# Nanobody mutations against a bacterial anti-sigma factor antagonist

The target is a bacterial anti-sigma factor antagonist.

Target sequence: MAELNIKERQAGDVVILDMGGRITIGEGSVTLRTAIRRLLEEGKKRILLNLAGVGYIDSSGIGELVSSYTAIGKEGGQLKLLNLTQKLQDLLAITKLLTVFDVYESETEALNSYK

Starting nanobody, numbered sequentially along the chain: EVQLVESGGGVVQPGGSLRLSCAASGFTFRDIIDYWYRQAAGIERELIASHDNTGSADYVDSVKGRFTISRDNSENTMYLQMNSLRAEDTGLYYCAKLYLVRNPVNPDKYNVIDVWGQGTLVTVSS

Computed backbone of the complex, before any changes:
């Protein structure tokens, strides 16, 4: 699937979004925004994005990650990232966003960080 | 506080060209993305182009190849060059900026600020 697919899991009070495909202008960015908006409307405030399956993100996708981070924070929650590919890691570094996001390589460690 | 002012809208025939300007004033701590949106009558705003702080630009399919974002850093101004205009491009065009500031209460957190211009009308008449 070239488009963004999101599968939702729950671990305690943390929602994990297992993402695959592309976070790009148009459908990919809208899919992510829609998922985050729905979770916030449901009162879910601890959200972990599993990015292992995300092979590409463009400038709109970067903007959507940042917007989601702040929207969740305004509700008193936390957005964290899990399993960046090397390409995503490099992109967040060059855009100077690694200092903004909490990033984990282990789902267990990420889940423990919400405690 | 950043303020955005668009200009350059107007009436143009199909196939014509137009260049929109988005002048920014004010200080930002860290710019993230500049955007162009458009809004046709009775429809929600649509993101059509984005430009990140590394210079990478992205476009929706309906404008790709016809529209181009550029920036003049000396003028703190972003542009949208629109070529091969079509009737369906008619609408109100907004620029927007997403940038970070430190949270004044909790310095370990960031606030994301999105700021919008007032819009400039583009009419493609035929």
């Amino acid at each position: 699937m070239a488009e963004l697919n999101i599968k939702e899991r729950q671990a305690g009070d943390v929602v994990i979004l297992d993402m695959g495909g592309r976070i790009t202008i148009g459908e990919g960015s809208v899919t992510l925004r829609t998922a985050i908006r729905r979770l916030l409307e449901e009162g879910k405030k601890r959200i972990l994005l599993n990015l292992a399956g995300v092979g590409y993100i463009d400038s709109s996708g970067i903007g959507e990650l940042v917007s989601s981070y702040t929207a969740i924070g305004k509700e008193g929650g936390q957005l964290k990232l899990l399993n960046l590919t090397q390409k995503l890691q490099d992109l967040l570094a060059i855009t100077k966003l690694l200092t903004v996001f909490d990033v984990y390589e282990s789902e267990t460690e990420a889940l423990n960080s919400y405690k | 506080e950043v303020q955005l002012v668009e200009s350059g809208g107007g009436v143009v025939q199909p196939g014509g060209s137009l260049r929109l300007s988005c002048a920014a004033s004010g200080f930002t701590f860290r710019d993230i993305i500049d955007y162009w949106y458009r809004q046709a009558a009775g429809i929600e705003r649509e993101l059509i182009a984005s430009h990140d702080n590394t210079g990478s630009a992205d476009y929706v399919d309906s404008v790709k190849g016809r529209f181009t974002i550029s920036r003049d850093n000396s003028e703190n101004t972003m542009y949208l060059q629109m070529n091969s205009l079509r009737a369906e491009d008619t609408g109100l065009y907004y620029c927007a900026k997403l940038y970070l500031v430190r949270n004044p209460v909790n310095p370990d957190k960031y606030n994301v600020i999105d700021v919008w211009g007032q819009g400039t009308l583009v009419t493609v008449s035929s």

Every structure and outcome here comes from computed predictions, with no affinity measured.

## I32W, A57Y, L98Y and V112N

Binder I32 in CDR1 rests on target L97, A57 in CDR2 grazes target S59, and L98 and V112 in CDR3 both meet target V66. What happens with three large aromatics and an asparagine in their places?

Predicted binding is far weaker, and the starting design remains the baseline. No reliable bound pose emerges. Crowding or lost hydrophobic contact could be responsible, but no single mutation can be blamed.

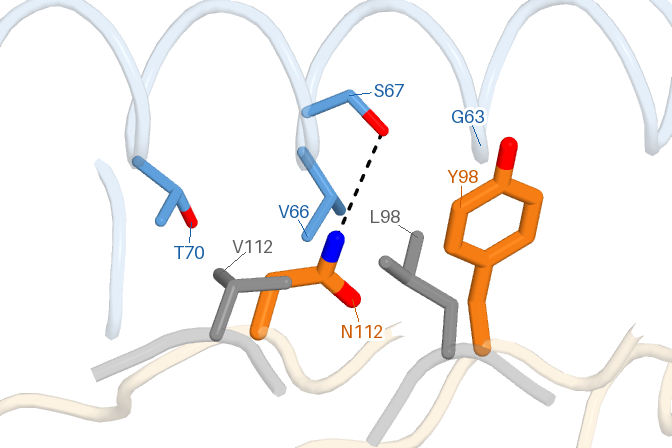
V112N and L98Y near target G63, V66, S67 and T70, with old side chains gray, new ones orange and target residues blue. Here and below, any dashes link polar atoms that lie close in one sampled model; the text follows the consensus of the predictions, so the two can differ.

## H51P

Binder H51 in CDR2 only brushes target S59. How does proline fare here?

The calculation strongly disfavors it and cannot place the binder with confidence. Proline restricts the backbone and lacks an amide hydrogen, so it may distort the stretch where neighboring binder S50 hydrogen-bonds to target S59.

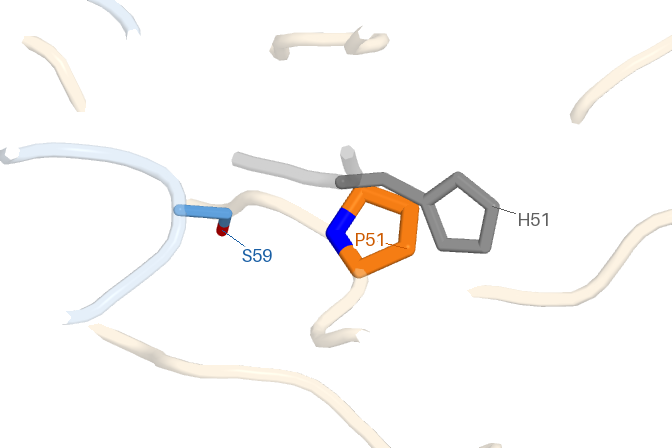
H51P beside target S59.

## Y110S

Binder Y110 in CDR3 makes faint contact with target T99 and V100. What does the much smaller serine do?

Predicted affinity rises, and Y110S joins the baseline. S110 sits against target T99, forming a backbone-to-backbone hydrogen bond and a further hydrogen bond with it. Binder E44 gains a salt bridge to target R37, and binder K109 a hydrogen bond to the target's F101 backbone. The smaller side chain probably lets CDR3 settle closer.

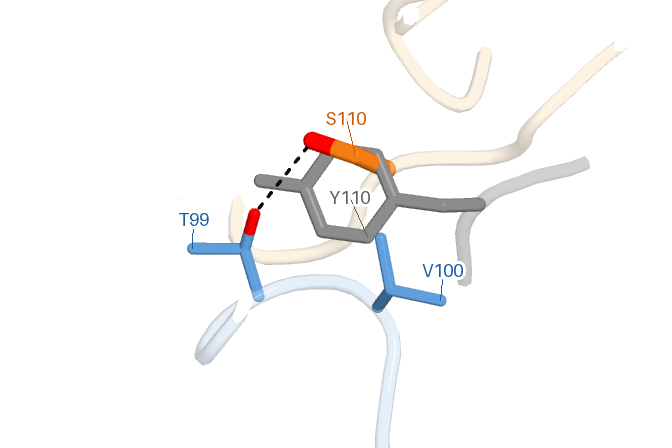
Y110S near target T99 and V100, with the old binder laid onto the new pose.

## K109G

Besides bonding to the backbone of target F101, binder K109 in CDR3 forms a salt bridge with target D102. What follows when it becomes glycine?

Predicted affinity falls sharply, so K109 stays. The candidate has no dependable pose. Glycine removes the charge that paired with target D102 and may also loosen the loop.

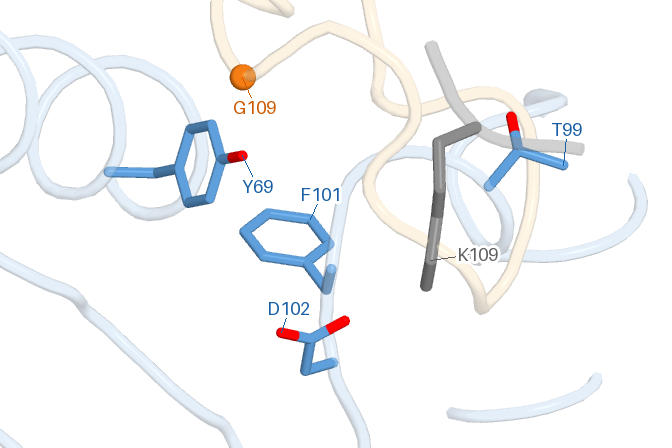
K109G, laid onto the earlier design's pose, near target Y69, T99, F101 and D102.

## Y35E, S50G, D58G and Y59A

Binder Y35 in CDR1 hydrogen-bonds to the target's G63 backbone. In CDR2, S50 bonds to target S59 and S60, while D58 bonds to target S59 and touches target I25 and the like-charged target D58. Binder Y59 skims target I25. What is the effect of replacing all four?

The candidate is heavily disfavored by the calculation and is set aside. No convincing complex is modelled. Losing side-chain hydrogen bonds may outweigh any relief of charge repulsion, though the mutations cannot be judged separately.

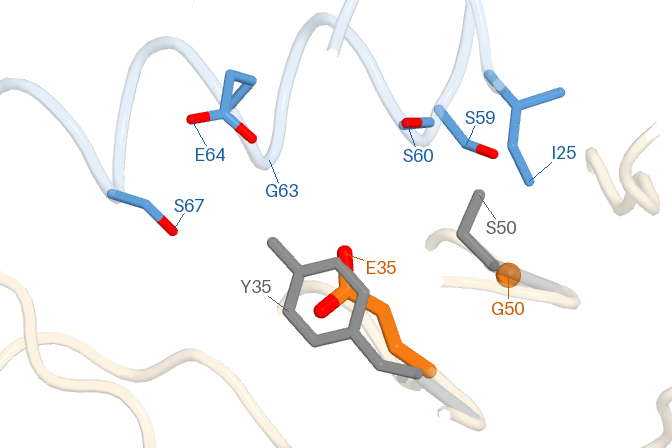
Y35E and S50G, laid onto the earlier design's pose, near target I25, S59, S60 and G63.

## D52F, T54F, L100T and D114R

In CDR2, binder D52 contacts target S59 and binder T54 contacts target I94. In CDR3, L100 lightly touches target K96, L97 and V100, and binder D114 forms a salt bridge with target K74. How do two phenylalanines, a threonine and a charge reversal compare with the baseline?

Predicted binding is stronger, and all four mutations are carried forward. F52 spreads across target D58, S59, I62, L91 and T95, while F54 lies on target I94 and T95. R114 hydrogen-bonds to target S67 and the G63 backbone, and T100 remains marginal. Binder N53 loses its bond to the target's T95 backbone. Covering more nonpolar helix surface plausibly helps, but this candidate alone cannot assign the credit.

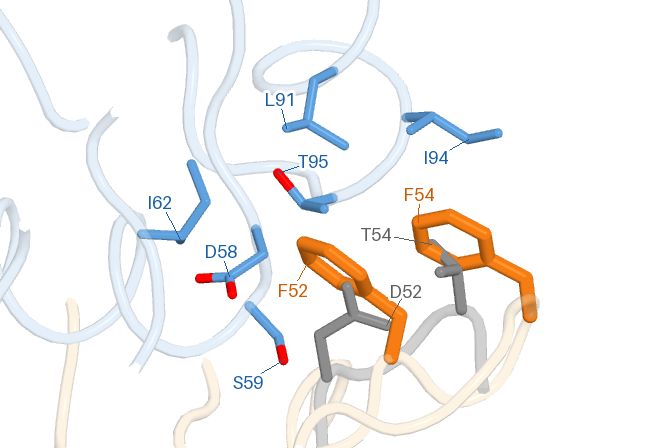
D52F and T54F against target D58, S59, I62, L91, I94 and T95.

## F54G

Binder F54 in CDR2 now covers target I94 and T95. What happens without its side chain?

Predicted binding is essentially unchanged, and the baseline keeps F54. G54 makes no consistent contact, while binder I32 picks up target L97 and binder I33 picks up target S59. The ring appears dispensable, perhaps because these CDR1 contacts compensate.

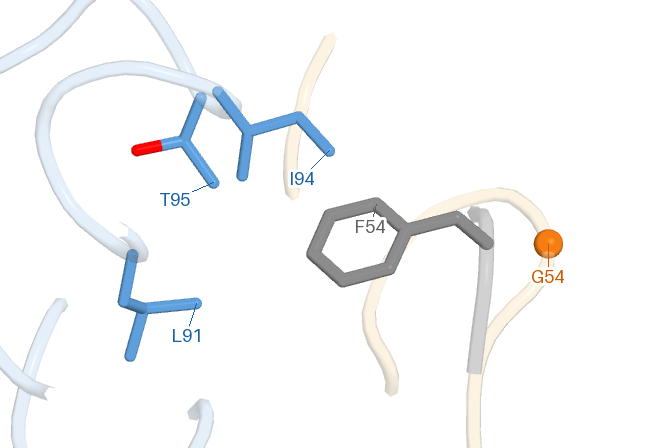
F54G near target L91, I94 and T95.

## N111D

Binder N111 in CDR3 scarcely reaches target V100. Does a negative charge here matter?

The calculation has no real preference, so N111 is retained. D111 is just as peripheral, which probably explains why the charge is tolerated.

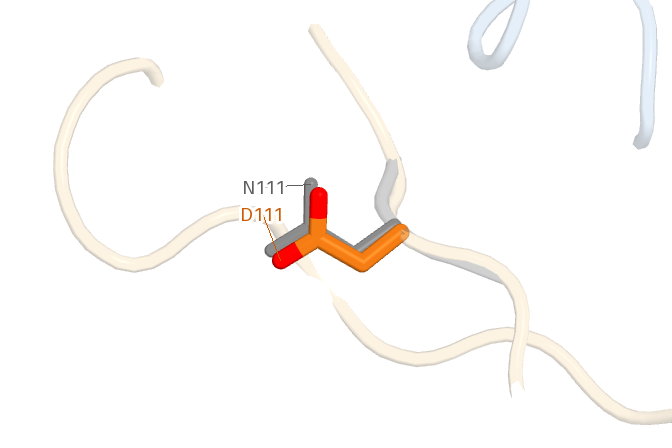
N111D, with no target residue close enough to be drawn.

## I33Y

Binder I33 in CDR1 leans on target I62. What comes of a larger, aromatic side chain?

Predicted affinity falls, and the baseline stands. Y33 reaches target S59, I62 and T95, but binder F52 loses its contacts with target D58, S59 and I62. The two rings seem to compete for one surface, so the tyrosine's wider reach comes at its neighbor's expense.

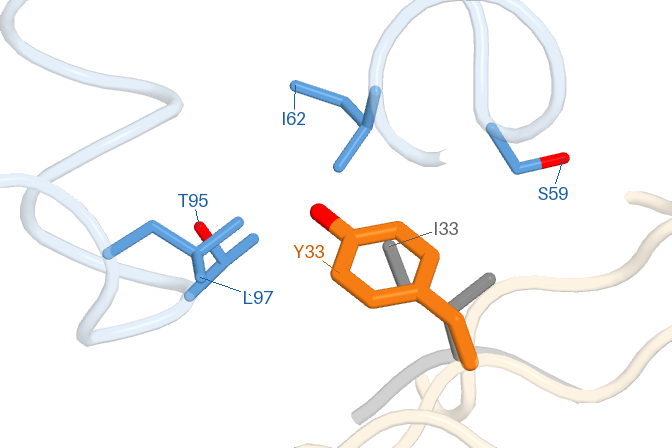
I33Y near target S59, I62, T95 and L97.

## Y59I

Binder Y59 in CDR2 has only glancing contact with target I25. How does isoleucine compare?

Predicted affinity holds about level, and Y59 stays. I59 hardly touches target I25 either, and contacts elsewhere are both gained and lost. This side chain likely contributes little to the interface.

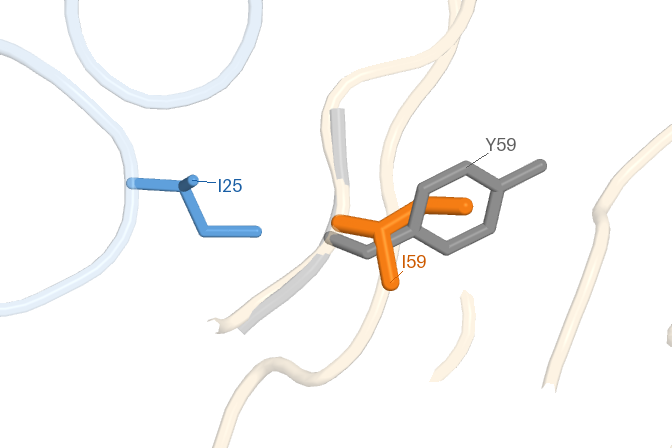
Y59I beside target I25.

## F54Q, N111W, V112I and R114T

Binder F54 lies on target I94 and T95. In CDR3, N111 grazes target V100, V112 meets target V66, L97 and V100, and R114 bonds to target G63 and S67. What results from changing them together?

Predicted binding is weaker, and none is kept. I112 preserves the valine's contacts, but Q54, W111 and T114 have no lasting hold on the target. Since position 54 tolerates glycine, losing the R114 hydrogen bonds is a plausible cause, although the other mutations cannot be excluded.

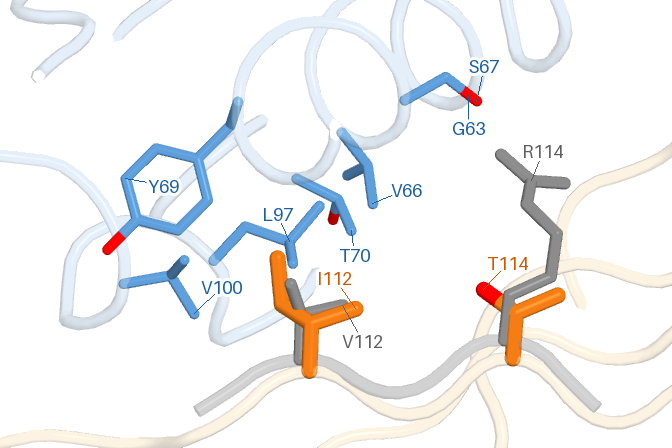
V112I and R114T near target G63, V66, S67, L97 and V100.

## T100L

Binder T100 in CDR3 sits at the fringe of target K96, L97 and V100. What does returning to the starting leucine do?

The calculation favors it, making this candidate the baseline. L100 rests against target K96, perhaps using the nonpolar stretch of the lysine side chain. Binder S50 gains a backbone hydrogen bond to target S59, while binder K109 loses its bond to target F101. The result suggests that the earlier four-mutation gain came despite L100T.

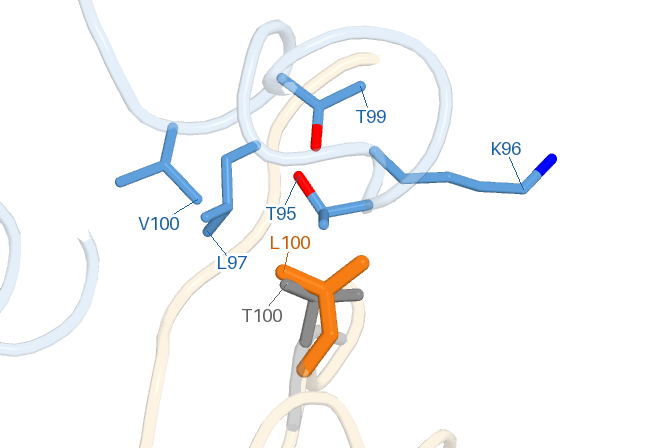
T100L near target T95, K96, L97, T99 and V100.

## L98I

Binder L98 in CDR3 presses against target V66. Does its isomer, isoleucine, behave differently?

Predicted affinity drops, so L98 remains. I98 still touches target V66. Binder S50 loses its backbone bond to target S59, while binder Y35 and V112 gain contacts. These shifts do not clearly explain the result, though branching nearer the backbone may alter the fit.

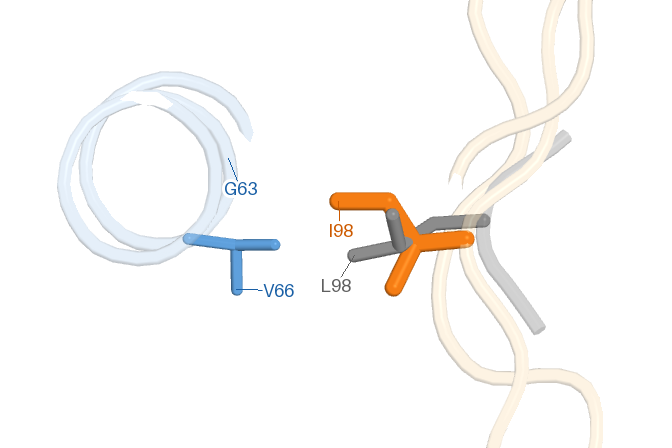
L98I near target G63 and V66.

## D108S

Binder D108 in CDR3 only just meets target T99. What if a neutral serine replaces it?

Predicted binding stays much the same, and the baseline keeps D108. Contact with target T99 is equally slight for S108, suggesting that the charge does little here.

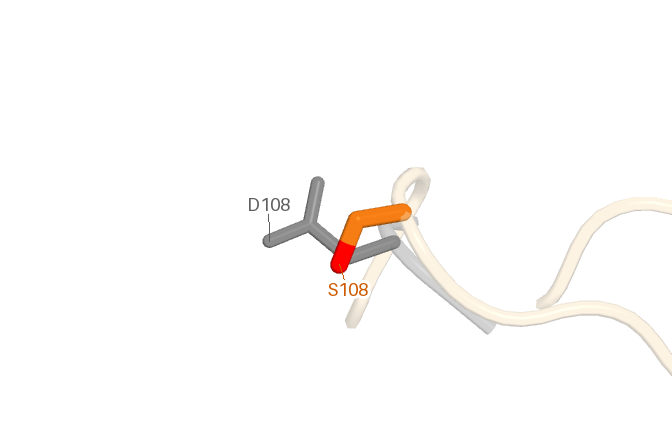
D108S, with no target residue near enough to be drawn.

## F52T

Binder F52 in CDR2 spans target D58, S59, I62, L91 and T95. How does threonine fare in its place?

Predicted binding is much weaker, and F52 is retained. T52 reaches only target S59, which binder I33 no longer touches. Like the original aspartate, threonine seems too short and polar to cover target I62 and L91. This supports D52F as a major part of the earlier gain.

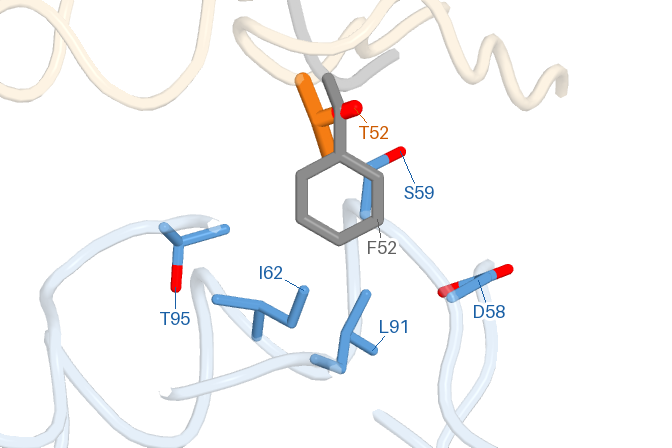
F52T near target D58, S59, I62, L91 and T95.

## The design with D52F, T54F, Y110S and D114R

The best design overall carries these four mutations, and its predicted binding is far stronger than that of the start, with a confidently modelled interface.

Final sequence: EVQLVESGGGVVQPGGSLRLSCAASGFTFRDIIDYWYRQAAGIERELIASHFNFGSADYVDSVKGRFTISRDNSENTMYLQMNSLRAEDTGLYYCAKLYLVRNPVNPDKSNVIRVWGQGTLVTVSS

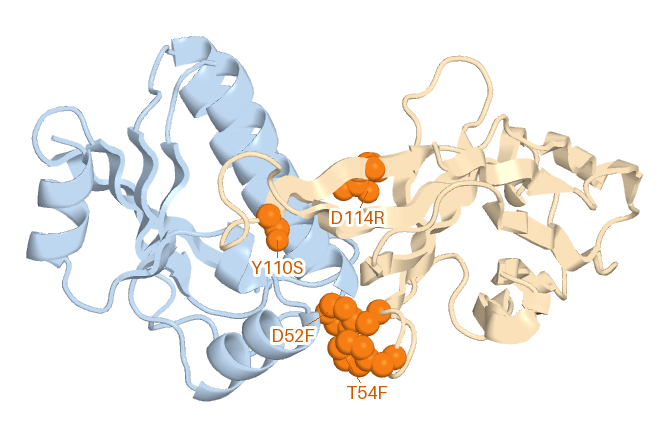
The whole final complex, with the target pale blue, the binder pale orange and side chains that differ from the start as orange spheres.

## What this target wants from a binder

The predictions favor a large hydrophobic side chain, here phenylalanine, at binder position 52, covering target I62, L91 and T95. In CDR3 they prefer leucine at 98 against target V66, leucine at 100 against target K96, lysine at 109 opposite target D102, and a small serine at 110 bonding to target T99.

The favored design also uses binder S50 and D58 to hydrogen-bond with target S59, binder R114 to bond with target S67, and binder V112 to cover target V66, though these are varied only in groups. Binder positions 54, 59, 108 and 111 each tolerate the single mutation tried.

The calculation disfavors proline at binder position 51, threonine at 52, isoleucine at 98, glycine at 109, and a tyrosine at 33 that appears to crowd F52.